Client: Which surface of the target does this minibinder cover?
The target is the molybdopterin synthase sulfur carrier subunit from Actinomycetota: MQISYYAGAADAAGLETEQLDADQLTVTELIGMLGTLHDGLAPVLTRCSLLVDGQRVDDPEELISAGSRIDVLPPFAGG
The starting binder is: DERRRRFARLLAEFKNLEEQAEELIQLFIQIDEEEAAKKFERIAQIAKLIIKEIEQIRNDIDEKDLEILAKLLEELKEEMEEVFEEYKEQQ

Structure prediction before any mutation:
Amino acid sequence: MQISYYAGAADAAGLETEQLDADQLTVTELIGMLGTLHDGLAPVLTRCSLLVDGQRVDDPEELISAGSRIDVLPPFAGG
Amino acid sequence: DERRRRFARLLAEFKNLEEQAEELIQLFIQIDEEEAAKKFERIAQIAKLIIKEIEQIRNDIDEKDLEILAKLLEELKEEMEEVFEEYKEQQ
């Protein structure tokens, strides 16, 4: 699966894009893997918005296919 | 005030970018360039999500949020250009 990080999420990850050679994962498993790969990302990742193939996913048990495109958007704090 | 004006300009720019991406989806579908159309569709969906989220917090937007939005806008514009450049190189 291909992962793109935007703005503060990219700063936290230390890169803008990466290829993850993984089998099918749940959202929770993907979040755990990315947080383990990138120490700076782990604290912020649960507040980020995830898009899988252009669709926002919020269900922690939703399955993500190996060929999916993931976009990680930064959180907005609001005042 | 300056913060509200900057927010309004950024929101308008995201809406314009979403509209441009949606037009390019249709254009590239018409010329049978499905892979490029999918890339523009992804960009349109990202812009659409950003618009939805910032409208919900419009009265609570601070300067840090505005800097994040400006960076996101820049990044999406770059992705739009990259899809065009990739298409041109494949021709």
């Amino acid at each position: 699966m291909q992962i793109s990080y935007y703005a503060g999420a990219a700063d936290a990850a230390g890169l803008e894009t990466e290829q993850l050679d993984a089998d099918q994962l749940t959202v929770t498993e993907l979040i755990g893997m990315l947080g383990t790969l990138h120490d700076g990302l782990a604290p912020v990742l649960t507040r980020c918005s995830l898009l899988v193939d252009g669709q926002r996913v919020d269900d922690p048990e939703e399955l993500i296919s190996a060929g999916s495109r993931i976009d990680v958007l930064p959180p907005f704090a609001g005042g | 005030d300056e913060r509200r004006r900057r927010f309004a300009r950024l929101l308008a720019e995201f809406k314009n970018l979403e509209e441009q991406a949606e037009e390019l989806i249709q254009l590239f579908i018409q010329i049978d360039e499905e892979e490029a159309a999918k890339k523009f569709e992804r960009i349109a969906q990202i812009a659409k999500l950003i618009i939805k989220e910032i409208e919900q917090i419009r009265n609570d937007i601070d300067e840090k949020d505005l800097e994040i939005l400006a960076k996101l806008l820049e990044e999406l514009k770059e992705e739009m250009e990259e899809v065009f450049e990739e298409y041109k190189e494949q021709q």

Consultant: Binder helices 2 and 3 lie across the target's strands, including Y6, L51, D71 and L73, and the neighbouring loop at P74 and F76. The binder's connecting loop meets the target's tail, G78 and G79. Every structure and binding effect here is a model's prediction, not a measurement.

Client: What does L49F/L69T/E75Q/M80L do?

Consultant: It gives a predicted gain and becomes the incumbent. On helix 2, F49 keeps leucine's contacts with target L51 and R56 and adds S49 and L73, plausibly filling that patch better. On helix 3, Q75 adds a hydrogen bond to the target's Y5 backbone, T69 largely withdraws from target F76, and position 80 stays uninvolved. No edit can take sole credit.

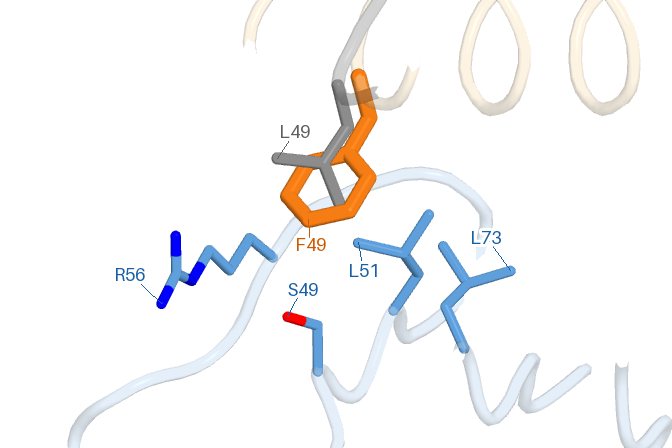
L49F beside target S49, L51, R56 and L73, with the old side chain gray, the new orange and target residues blue. Throughout, dashed lines are the polar contacts of just the one model drawn; the description keeps to bonds found in a majority of the models.

Client: And D65G/L72F/Q75L?

Consultant: That ranks far worse. Glycine loses D65's hydrogen bonds to the target backbone at A77 and G78, and leucine cannot make Q75's to Y5 and A7. F72 trades target A7 for L73. The missing polar anchors may contribute.

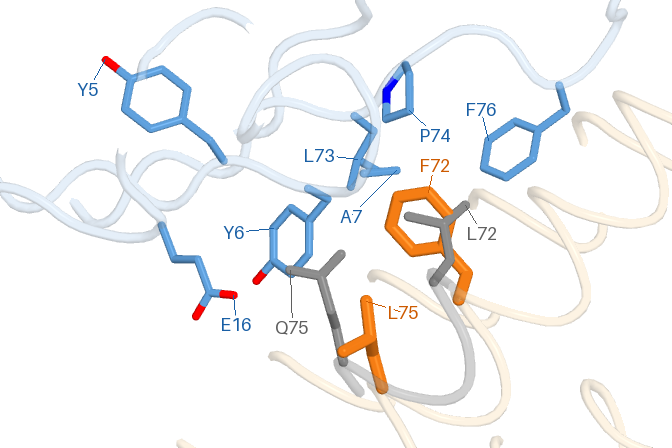
L72F and Q75L near target Y5, Y6, A7 and F76.

Client: How about R42K/I57V/L72Y/Q75E?

Consultant: A large predicted loss, with no reliable placement of the binder. The edits disturb helix 2's R42, which bonds to target Y6 and D71, and L72, nestled against target Y6, A7, P74 and F76. I cannot separate their effects.

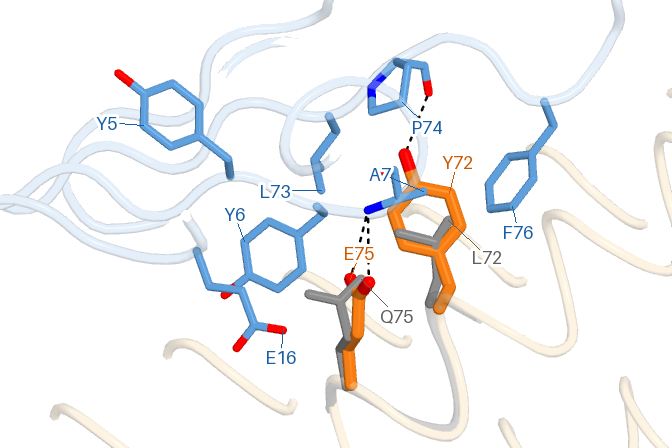
L72Y and Q75E near target Y6, A7, P74 and F76.

Client: What about D60T, in the connecting loop?

Consultant: It ranks better and is carried forward. Aspartate only grazes the target's tail, whereas threonine hydrogen-bonds to the G78 backbone and pairs its own backbone with G79. A small, neutral polar residue seems to suit these glycines, which offer only backbone to hold.

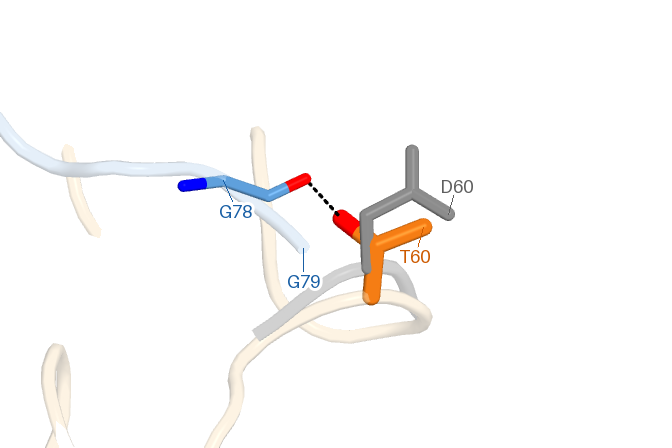
D60T beside target G78 and G79.

Client: What follows from D65Y/K71R/L72F/E79H?

Consultant: The variant ranks far worse, and its docking is uncertain. It gives up D65, which holds the target's tail, and E79, which bonds to target Y6 and R69, while enlarging the side chains beside target A7. Lost bonds or crowding could be responsible.

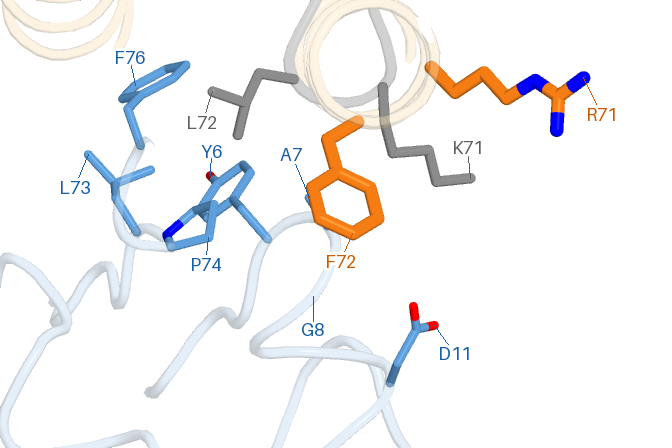
L72F and K71R, overlaid on the earlier pose, near target Y6, A7 and F76.

Client: And D65E alone?

Consultant: A predicted loss. Glutamate still touches target F76 but loses aspartate's hydrogen bonds to the A77 and G78 backbone, and binder T60 lets go of the tail too. In this pose, the same charge on a longer arm apparently misses its partners.

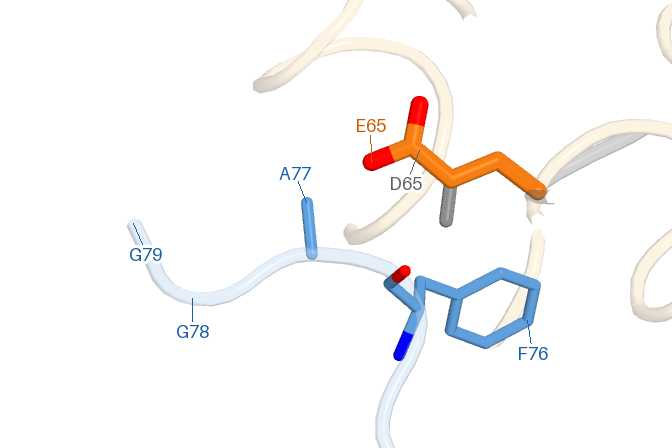
D65E beside target F76, A77, G78 and G79.

Client: How does Q45G/L72Q/E79Q fare?

Consultant: It ranks better and becomes the incumbent, in a shifted pose. G45 only brushes target G54 and L51, and Q72 keeps just F76 of leucine's partners. Q79 gives up a salt bridge to target R69 but hydrogen-bonds to the Y5 and A7 backbone, while binder R42 gains a bond to target S4. Shedding bulk at 45 and leucine at 72 may permit this reseating, though neither is isolated.

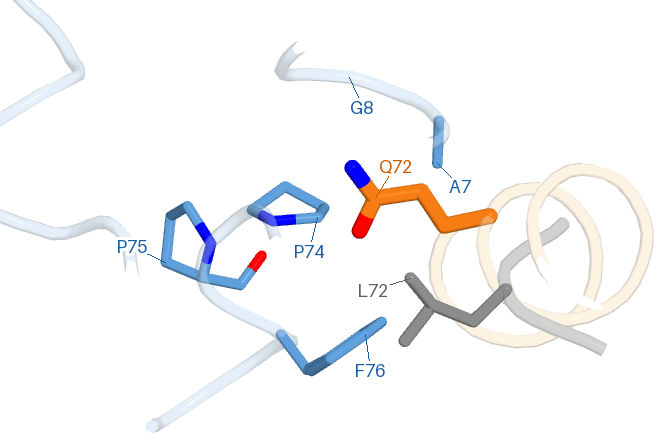
L72Q, with the old binder overlaid on the new pose, near target A7, P74 and F76.

Client: What about F49W/E53K/L80N/Y87G?

Consultant: A large predicted loss, leaving no dependable pose. Tryptophan may overfill F49's site, lysine brings positive charge near target R56, and glycine removes Y87's hydrogen bond to target R69. Any could matter.

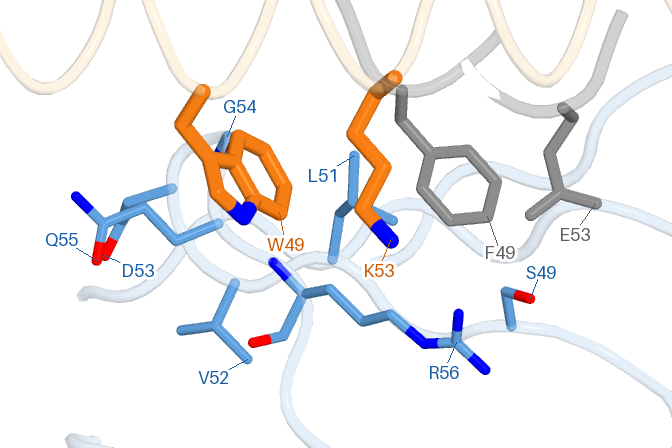
F49W and E53K, overlaid on the earlier pose, near target S49, L51 and R56.

Client: And Q72F by itself?

Consultant: It ranks far worse. Where glutamine touches only target F76, the ring also reaches Y6, A7, L73 and P74, but the pose shifts and binder R42 loses its bonds to target S4 and Y6. I infer that a ring here displaces the binder, consistent with the earlier aromatics at 72.

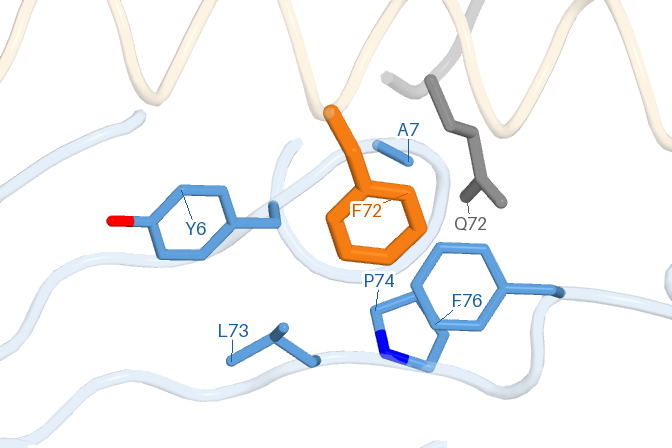
Q72F, with the old binder overlaid on the new pose, near target Y6, L73 and F76.

Client: What does E33K/D65E/L76I give?

Consultant: A large predicted loss. Position 33 stays off the interface, and E65 loses aspartate's contact with target A77. On helix 3, I76 spreads from target Y6 onto A7, P74 and F76, while binder R42's bonds to target S4 and Y6 disappear. Those bonds may outweigh the added packing.

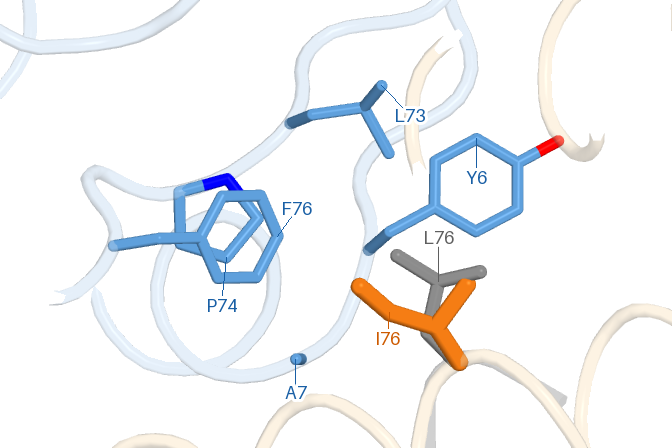
L76I beside target Y6, A7, P74 and F76.

Client: How about I50V, on helix 2?

Consultant: The ranking is essentially unchanged, so the incumbent stays. The shorter valine leaves target F76 and just grazes L73. Binder L76 picks up F76 and binder E53 forms a salt bridge with target R56, perhaps compensating.

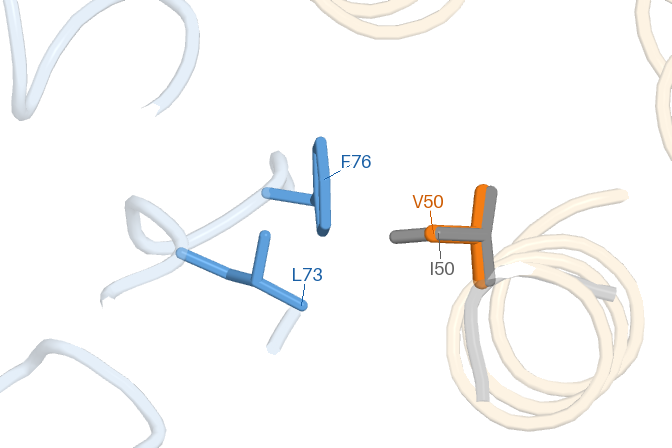
I50V beside target L73 and F76.

Client: And R42P/Q72F/L76E?

Consultant: It ranks far worse, without a credible pose. Proline removes arginine's bonds and tends to break helices, glutamate puts a charge where leucine meets target Y6, and Q72F is already unfavorable alone.

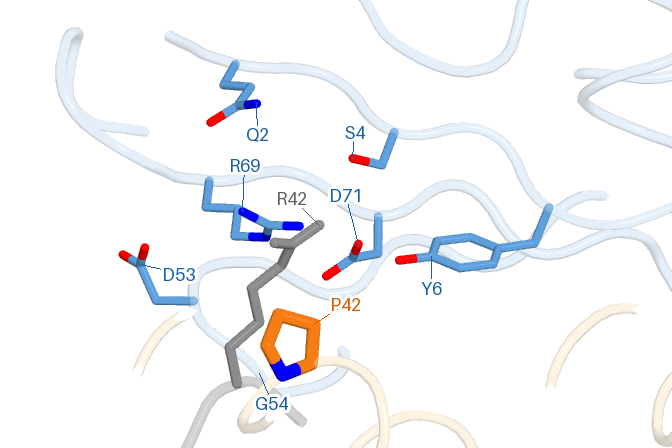
R42P near target S4, Y6, R69 and D71.

Client: What of R42K/F49I/I57V/L73Y?

Consultant: A large predicted loss, and the binder's position is unresolved. Lysine keeps the charge but lacks arginine's several hydrogen-bond donors. Isoleucine shrinks F49's side chain, and tyrosine enlarges binder L73 against target F76. Individual blame remains unclear.

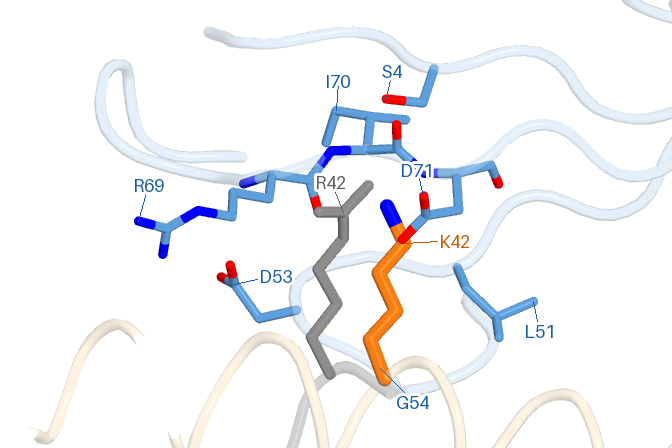
R42K, overlaid on the earlier pose, near target S4, R69 and D71.

Client: What does L76I do alone?

Consultant: It ranks far worse. Isoleucine again adds target A7, P74 and F76 to leucine's Y6 contact, and binder R42 again loses target S4 and Y6. With these neighbours, branching close to the helix backbone seems to alter the seating.

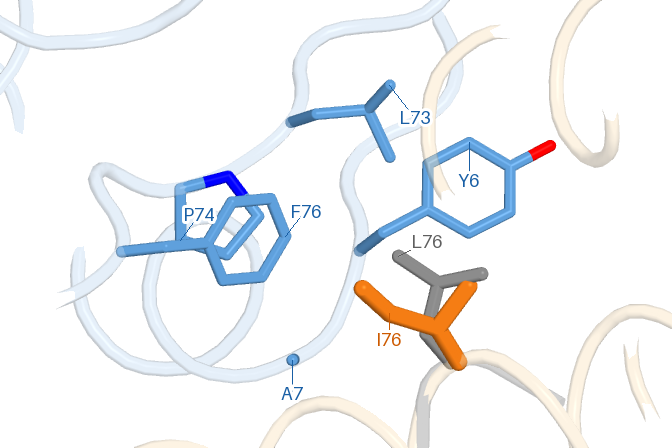
L76I near target Y6, A7, P74 and F76.

Client: And R42H/I57D/T69V?

Consultant: That is a large predicted loss, with a shifted pose. Histidine hydrogen-bonds to target D71 but lacks arginine's salt bridge and its bonds to S4 and Y6, probably through shorter reach and weaker charge. D57 hardly meets the target, and V69 settles against target F76.

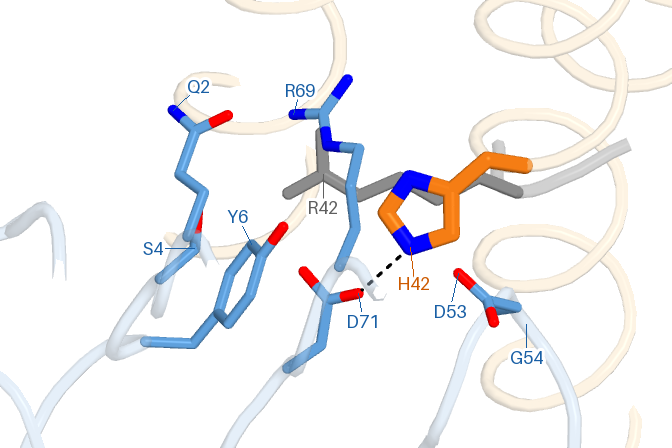
R42H near target S4, Y6, R69 and D71.

Client: How does F28M/T69I/L76I compare?

Consultant: It ranks about level, and the incumbent stays. Position 28, on helix 1, remains off the interface, while I69 rests on target A77, which threonine only skims. I76 spreads as before, also reaching target L73, yet binder R42 keeps its bonds. One or both companion edits apparently offset L76I.

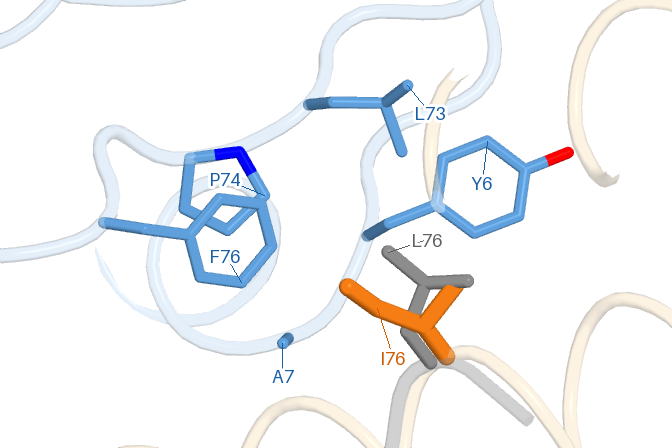
L76I alongside target Y6, A7, L73 and F76.

Client: What about D65E on this incumbent?

Consultant: No clear predicted change, so D65 stays. Glutamate swaps contact with target A77 for a light touch on G78. Since the Q45G/L72Q/E79Q shift, aspartate no longer bonds to the tail, so there is presumably less to lose.

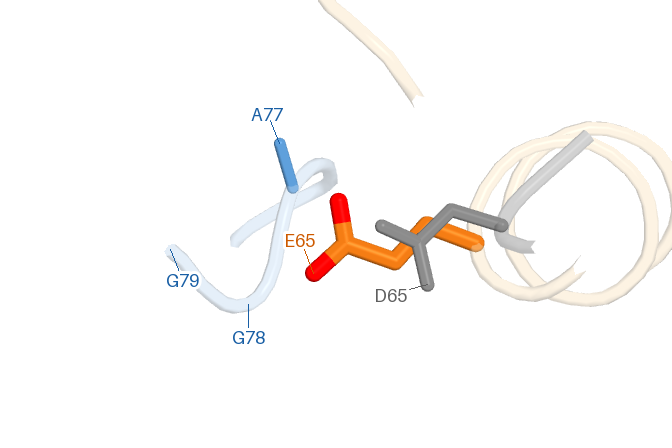
D65E beside target A77, G78 and G79.

Client: And L80F, on helix 3?

Consultant: It ranks worse. Leucine grazes target Y6, whereas phenylalanine has no lasting target contact. The pose moves and binder R42 loses target S4 and Y6. Direct contacts don't explain this; packing within the binder might.

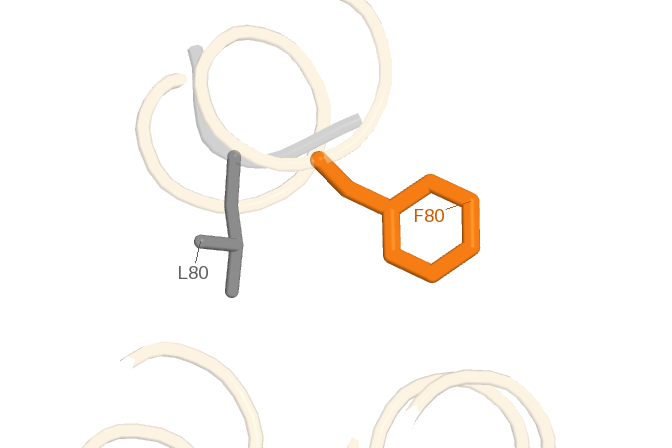
L80F, with the old binder overlaid on the new pose and no target residue close enough to draw.

Client: Which design is best overall?

Consultant: The one carrying L49F/L69T/E75Q/M80L, D60T and Q45G/L72Q/E79Q. It ranks far better than the start, with a confidently predicted interface.
Its sequence is: DERRRRFARLLAEFKNLEEQAEELIQLFIQIDEEEAAKKFERIAGIAKFIIKEIEQIRNTIDEKDLEITAKQLEQLKEQLEEVFEEYKEQQ

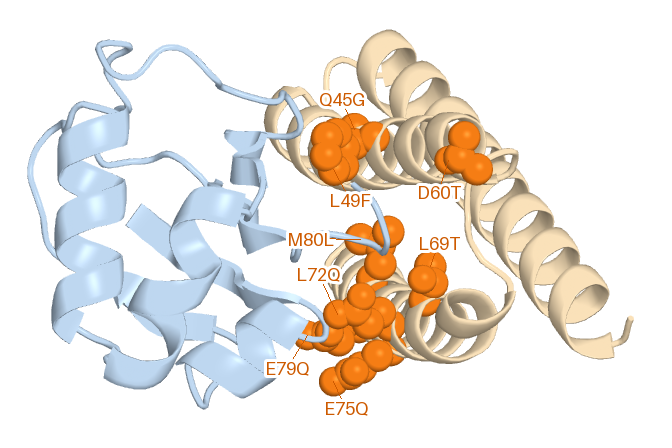
The final complex, with the target pale blue, the binder pale orange and changed side chains as orange spheres.

Client: So what does this target want from a binder?

Consultant: The predictions favor arginine at binder 42, bonding to target S4, Y6 and D71. It is never replaced alone, but losing its S4 and Y6 bonds repeatedly accompanies worse rankings. They favor hydrophobic side chains on the strands, with binder I46 and F49 on target L51 and binder L76 on target Y6, and around target F76, where binder I50 and L73 sit.

Polar partners complete the predicted interface: binder Q79 for the target's Y5 and A7 backbone, and binder Y87 for target R69. Threonine is favored at binder 60, although its tail bonds belong to the earlier pose.

Avoid aromatics at binder 72, where glutamine fits, phenylalanine at 80, and L76I on its own. In these predictions, extra packing does not pay when it costs R42 its hydrogen bonds.